How can a binder cover a patch of leucines while also satisfying the acidic and amide side chains around it? That was the problem posed by this largely helical site on a probable response regulator from Gammaproteobacteria, and the binder facing it was a nanobody. Every structure here was modeled, and every outcome was predicted from those models rather than measured.

Target sequence: MMSEHQELNILLVEDDDIDAKAVIRGFKKLKLVNPIVRASNGQEALDILLGNNSKVSITKPYIILLDINMPVMGGIEFLTLVREDPALKGAIIFVLTTSDVDADRVSAYQNNIAGYILKSNVGDGFKEVVSLVEKFSRLVILPK

Starting nanobody: EVQLVESGGGLVQAGGSLRLSCVASGITYGIYYMAWYRQPPGNERDWVATIGEEVTVYADSVKGRFTVSRDNAKNTLYLQMNSLEPEDTATYYCWDFRNRIWGQGTLVTVSS

Predicted structure:
Amino acid sequence: MMSEHQELNILLVEDDDIDAKAVIRGFKKLKLVNPIVRASNGQEALDILLGNNSKVSITKPYIILLDINMPVMGGIEFLTLVREDPALKGAIIFVLTTSDVDADRVSAYQNNIAGYILKSNVGDGFKEVVSLVEKFSRLVILPK
Amino acid sequence: EVQLVESGGGLVQAGGSLRLSCVASGITYGIYYMAWYRQPPGNERDWVATIGEEVTVYADSVKGRFTVSRDNAKNTLYLQMNSLEPEDTATYYCWDFRNRIWGQGTLVTVSS
């Protein structure tokens, strides 16, 4: 296969500006050109995915990096709504969060996430998550 | 075909109350995942509230003043708006997540 990867868009759902900027910088440091769209809560993320945001859009293929603990609409409510939507239910979602509560992990996996990642485990500047996403996008064929 | 029709808008004094309705026609499965949005004059459409099967979430600007409810026997979504402020002036729309449709909107004007 040629080194041409599918253009993979990233929806980063993260209310903490420091963490969101760190993830974005991590992509830039590895020279990854994946477009990153940020949402600050679950409802903003849904608006972007549904085309209800006039300023920001995202197109397939995409993956979602999702924090659980957010104001307004948390990650579990967001997951539930995404999995009920026929056009969104196949979305590939990695949870990236500070929450180590077993109930959150169980609920997330019941909503068919691809992985549950603790922010404490990802190293400086989120480089391990950025590397995981790069390898995932290179090795995995996503539906269009 | 599913259609959404909002009603109940009008002119109200600051501090007053209104109840908006969104009637869904052509639905056989109930109105479980719905939202209210509003568009202030000359501005973008803003999210107001979302009602899911077991959870309801509100924008910070309306929390404590607005309440969403539904009556599945009538396929009607409600927005009870209390303690209205001039900043609440907007056209209010309901949105159906499953069918990806908007209603036509109902205008609420809050005078000071």

Residues are numbered sequentially along each chain, not by an antibody scheme. Initially, the nanobody's CDR1 and CDR2 lay against target M73, E77, L81 and E84, and CDR3 met target L50, N52 and D85. Framework residues also took part, reaching target Q43, D47 and V72, among others. Each trial made one swap in the parent sequence, meaning the best design so far.

Trial 1 made the CDR1 swap Y33Q, replacing a ring that rested on target L81 and E84. Predicted affinity was higher, and the swap was kept. Glutamine retained both contacts and hydrogen-bonded to the L81 backbone, which may explain the gain. Binder V55 and F97 also picked up target L81 and L46, respectively.

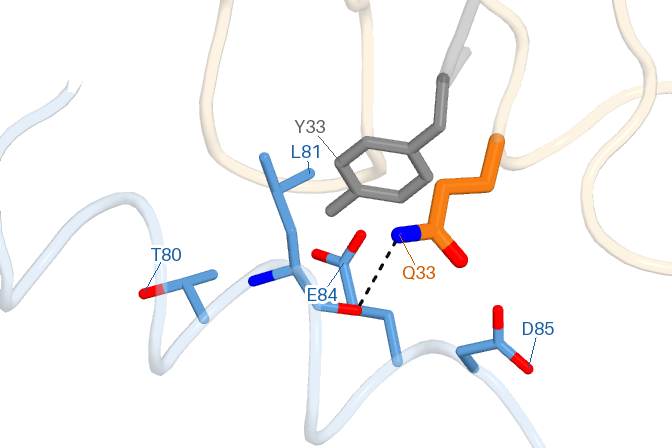
Y33Q is shown with the old side chain in gray, the new in orange, and target T80, L81, E84 and D85 in blue. The close-ups each come from a single predicted structure, whose polar contacts are dashed; the discussion ignores those that don't recur across predictions.

In trial 2, F97R replaced a CDR3 phenylalanine lying against target L46 and L50. Predicted binding was greatly reduced. The variant had no reliable pose, plausibly because a charged group is costly to bury against leucines.

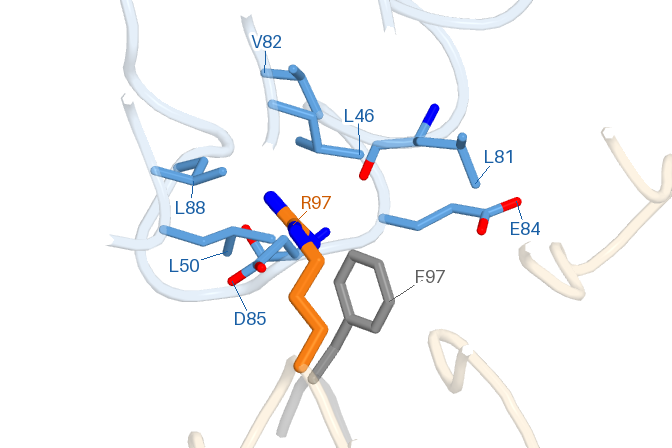
F97R is overlaid on the parent pose near target L46, L50 and L81.

Trial 3 tested E54Y in CDR2, where the glutamate made a backbone hydrogen bond to target E84 despite their like charges. Predicted affinity was lower. The nanobody adopted a different pose, with the tyrosine against target P35, so the result said little about charge repulsion itself.

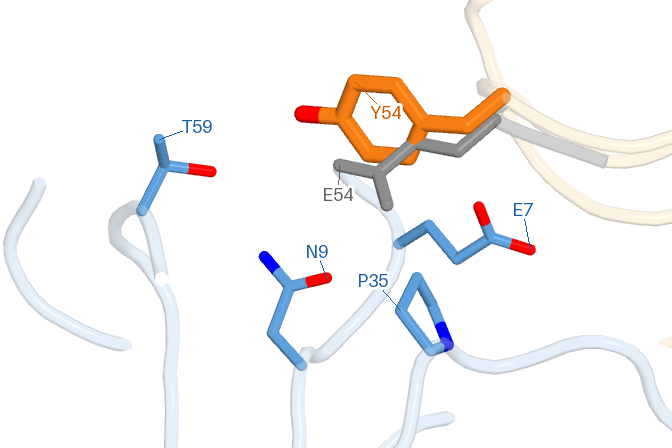
E54Y appears near target E7, N9, P35 and T59, with the old binder superimposed on the new pose.

Trial 4, E53D, shortened the neighboring glutamate, which also pressed close to target E84 and bonded to it through the backbone. The swap reduced predicted binding. Placement of the variant was uncertain, leaving no contacts to explain the loss.

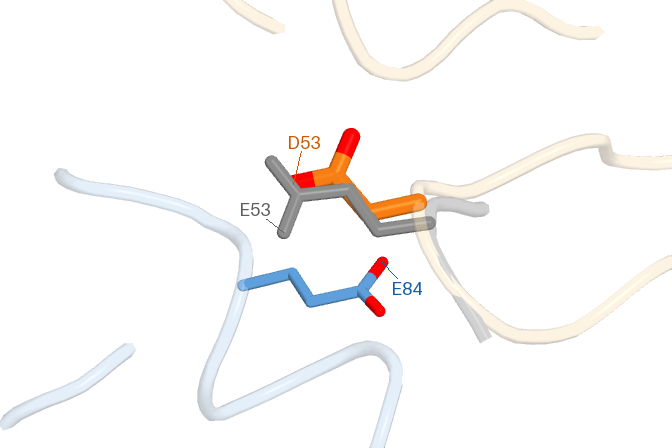
E53D is drawn beside target E84.

R100D, in trial 5, reversed the charge of a CDR3 arginine salt-bridged to target D85. Predicted affinity was much lower, and no dependable pose emerged. An attraction had probably become a repulsion.

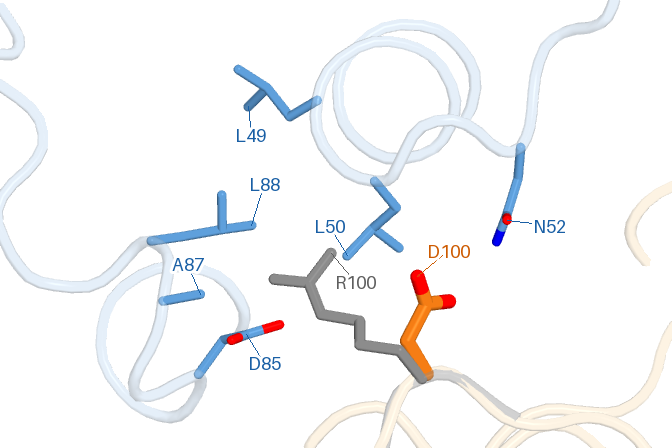
R100D is laid onto the parent pose beside target L50, N52 and D85.

Trial 6 introduced W95Q in CDR3, where the tryptophan leaned on target N52. Predicted binding was greatly improved, and Q95 joined Q33 in the parent sequence. The glutamine hydrogen-bonded to N52, suggesting that this loop amide preferred a polar partner to a bulky ring. Changes elsewhere may have contributed: binder Q33 and T50 gained hydrogen bonds to target E84 and Q43, respectively, while binder E54 lost both its backbone bond and its like-charge encounter with E84.

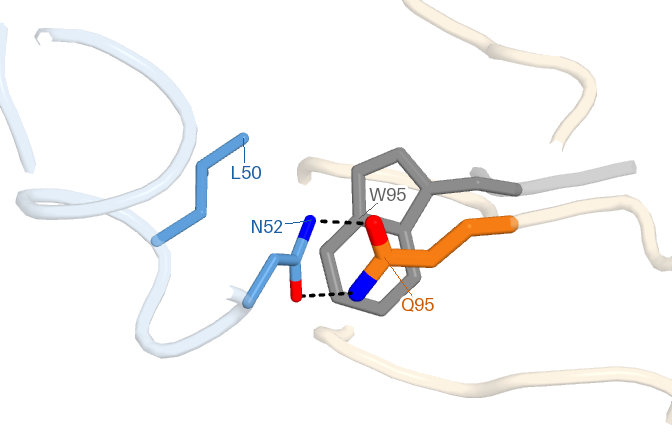
W95Q is shown with target L50 and N52.

In trial 7, V57I added one carbon to a CDR2 valine that contacted target M73. Predicted affinity was far lower. Isoleucine kept M73 and also reached target E77. Crowding near that acid is a possible cause, though the contacts hardly explain so large a loss.

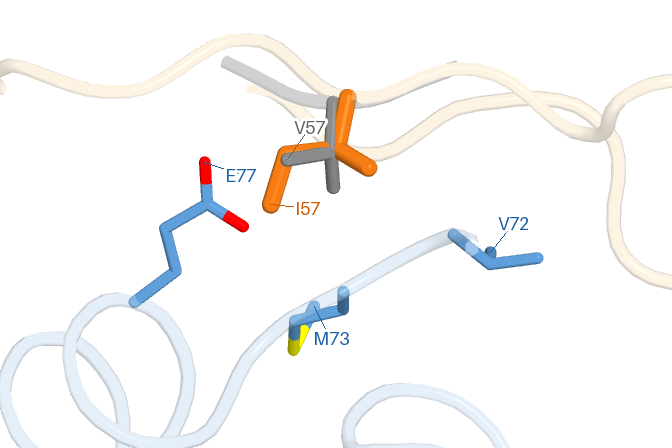
V57I is drawn with target V72, M73 and E77.

Trial 8 tried R100H, at an arginine that now touched target L50 as well as pairing with D85. Predicted binding was reduced. Histidine only grazed L50 and made no salt bridge, probably because it is shorter and mostly uncharged.

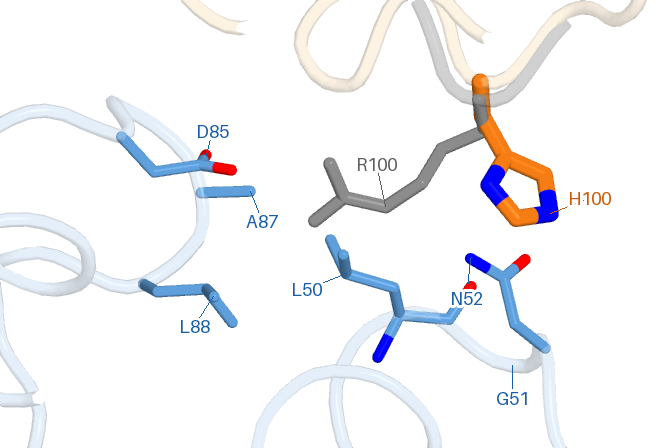
R100H appears with target L50, N52 and D85.

F97Y, in trial 9, added a hydroxyl to the ring resting on target L50. Predicted affinity was higher, so Y97 was carried forward. The tyrosine covered target L46 and L50 and hydrogen-bonded to target Q43. It apparently suited the boundary between the leucine patch and its polar rim, offering a partner to each.

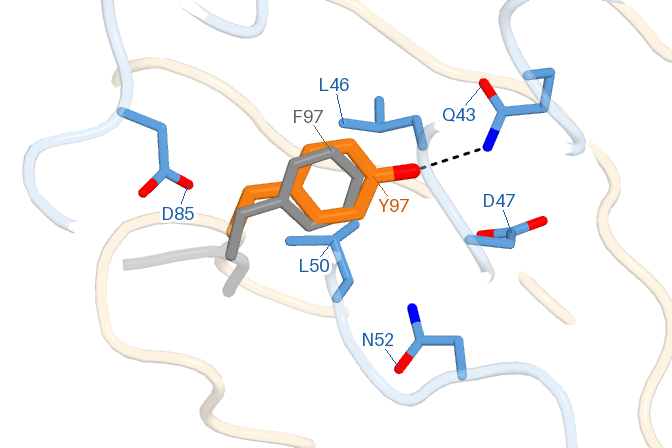
F97Y is shown among target Q43, L46, D47 and L50.

Trial 10 made the swap R98K in CDR3, where the arginine lay against target P86. Predicted binding was essentially unchanged, and the parent sequence stood. Lysine kept the contact, presumably because either side chain can lay its methylene groups against a proline.

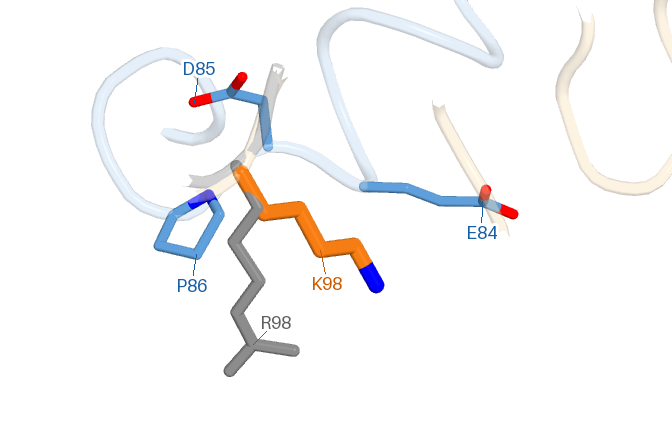
R98K is drawn beside target E84, D85 and P86.

In trial 11, V57Y replaced the valine that by then only brushed target Q43, V72, M73 and E77. Predicted binding was sharply reduced, and the nanobody could not be placed with confidence. Together with the isoleucine result, this suggested that light contact did not mean there was room to grow.

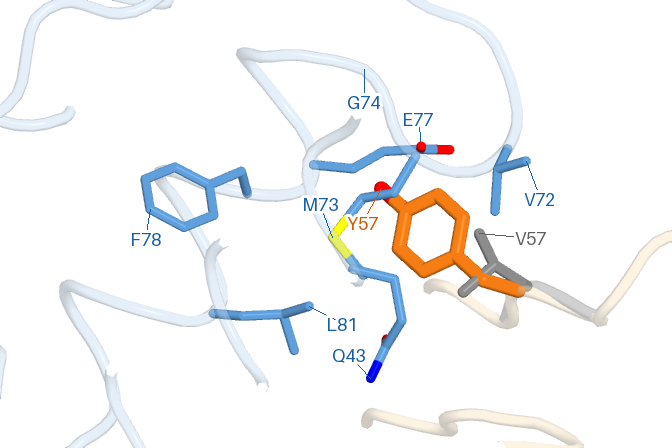
V57Y is overlaid on the parent pose near target Q43, V72, M73 and E77.

Trial 12, Y32H, changed a CDR1 residue with no consistent target contact. Predicted affinity stayed about level, and the swap was not kept. Histidine found no steady partner either, which probably explains the indifference, although binder E53 gained contact with target E84.

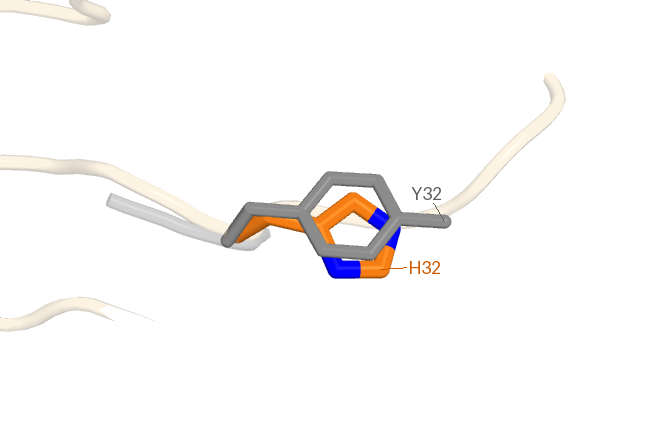
Y32H is shown with no target residue near enough to draw.

Trial 13 tested R100Y, putting a ring in place of the arginine that spanned target L50 and D85. The result was a much lower predicted affinity, with no trustworthy pose. Aspartate, histidine and tyrosine all lack arginine's dependable positive charge, pointing to the salt bridge as the likely requirement.

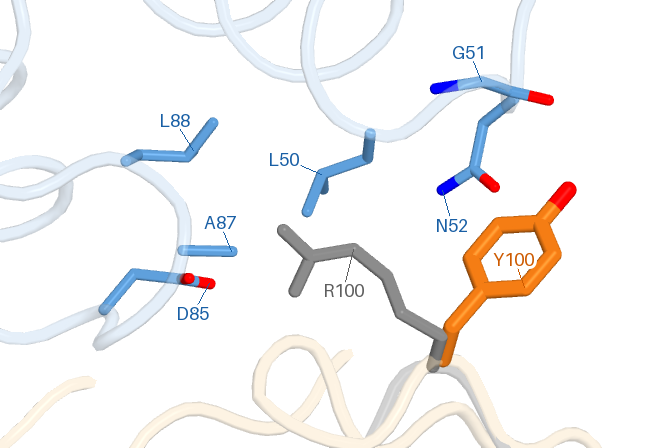
R100Y is superimposed on the parent pose near target L50, N52 and D85.

With Y58N, trial 14 altered a CDR2 tyrosine that just skimmed target V72. Predicted binding hardly moved, and Y58 stayed. Asparagine touched V72 just as lightly, suggesting that the ring added little to the interface.

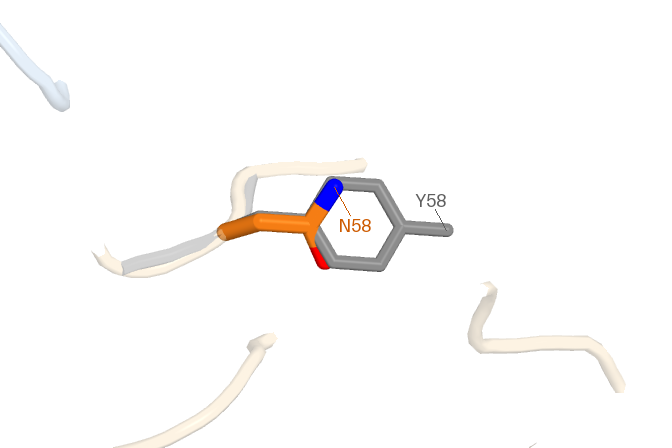
Y58N appears without target residues, none being close enough to include.

Trial 15 applied R98N to the arginine beside target P86. Predicted affinity was about the same, so the parent sequence kept R98. Asparagine held the proline contact and bonded to the backbone of target E84, while binder Q33 traded its hydrogen bond with E84 for one to the backbone of target D85. A new hydrogen bond may bring little when it merely replaces one to water.

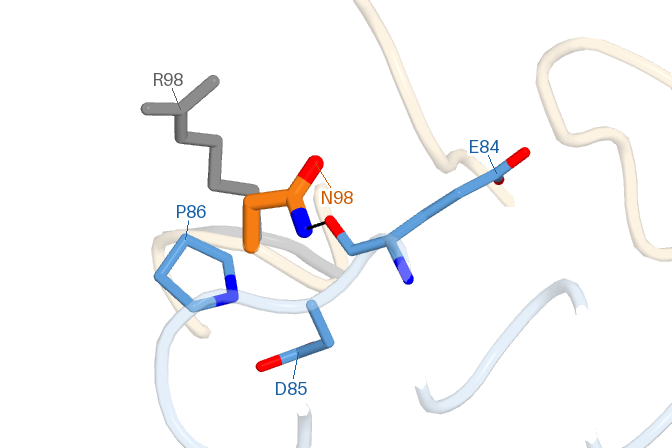
R98N is shown next to target E84, D85 and P86.

In trial 16, Y97W enlarged the residue that covered target L46 and L50 and bonded to Q43. Predicted binding was greatly reduced. Tryptophan kept both leucines and reached target L81, but the Q43 bond disappeared, as did the packing of binder Q33 on L81 and binder V55 on target E77. Since phenylalanine had also lacked that bond, the extra bulk probably did harm by unsettling its neighbors.

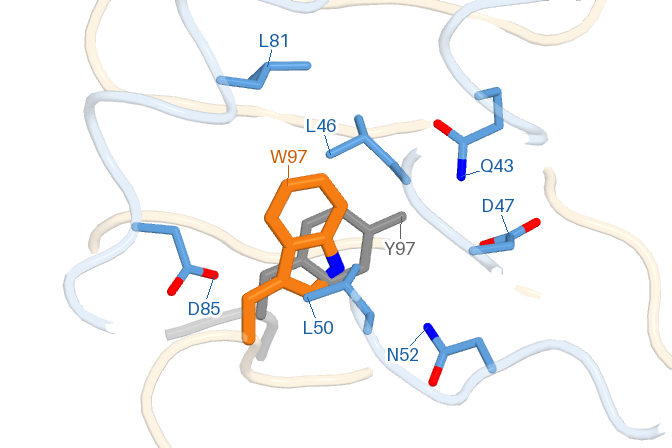
Y97W is drawn among target Q43, L46, L50 and L81.

Trial 17, Y97D, put a short acid in place of the same tyrosine, against target Q43, L46 and L50. Predicted affinity was far lower, and the pose was left uncertain. As with arginine here, losing the ring and bringing a charge to the leucines was the likely cost.

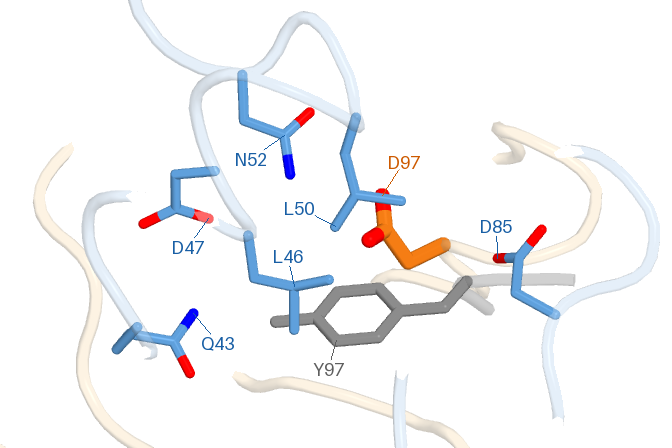
Y97D is laid onto the parent pose near target Q43, L46, D47 and L50.

The best design overall combined Y33Q, W95Q and F97Y. Its interface was modeled with confidence, and its predicted affinity was much higher than that of the starting nanobody.

Final nanobody: EVQLVESGGGLVQAGGSLRLSCVASGITYGIYQMAWYRQPPGNERDWVATIGEEVTVYADSVKGRFTVSRDNAKNTLYLQMNSLEPEDTATYYCQDYRNRIWGQGTLVTVSS

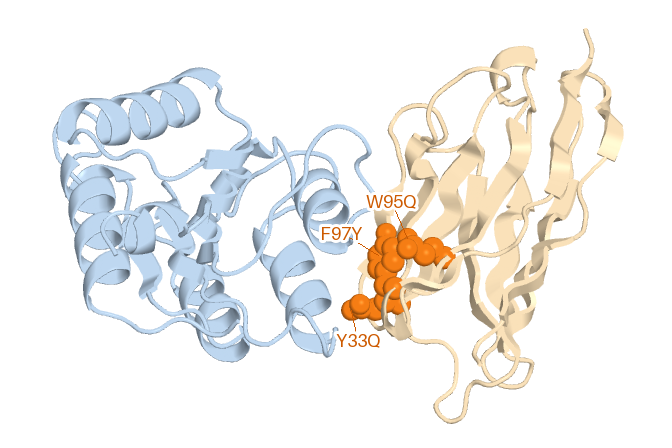
The final complex shows the target in pale blue and the binder in pale orange, with the side chains from Y33Q, W95Q and F97Y as orange spheres.

Against this target, the predictions favored covering the leucines while hydrogen-bonding to the polar groups around them. That meant glutamine at binder position 33 for target E84 and the L81 backbone, glutamine at 95 for target N52, tyrosine at 97 for target L46, L50 and Q43, and arginine at 100 for target D85. Framework residues Y37, E44, W47 and W102 supported the modeled interface but were never varied, while binder positions 32, 58 and 98 tolerated the swaps tried without gain. The predictions also favored keeping binder E53 and E54, and avoiding side chains larger than valine at 57, a charge or a larger ring at 97, and loss of the positive charge at 100.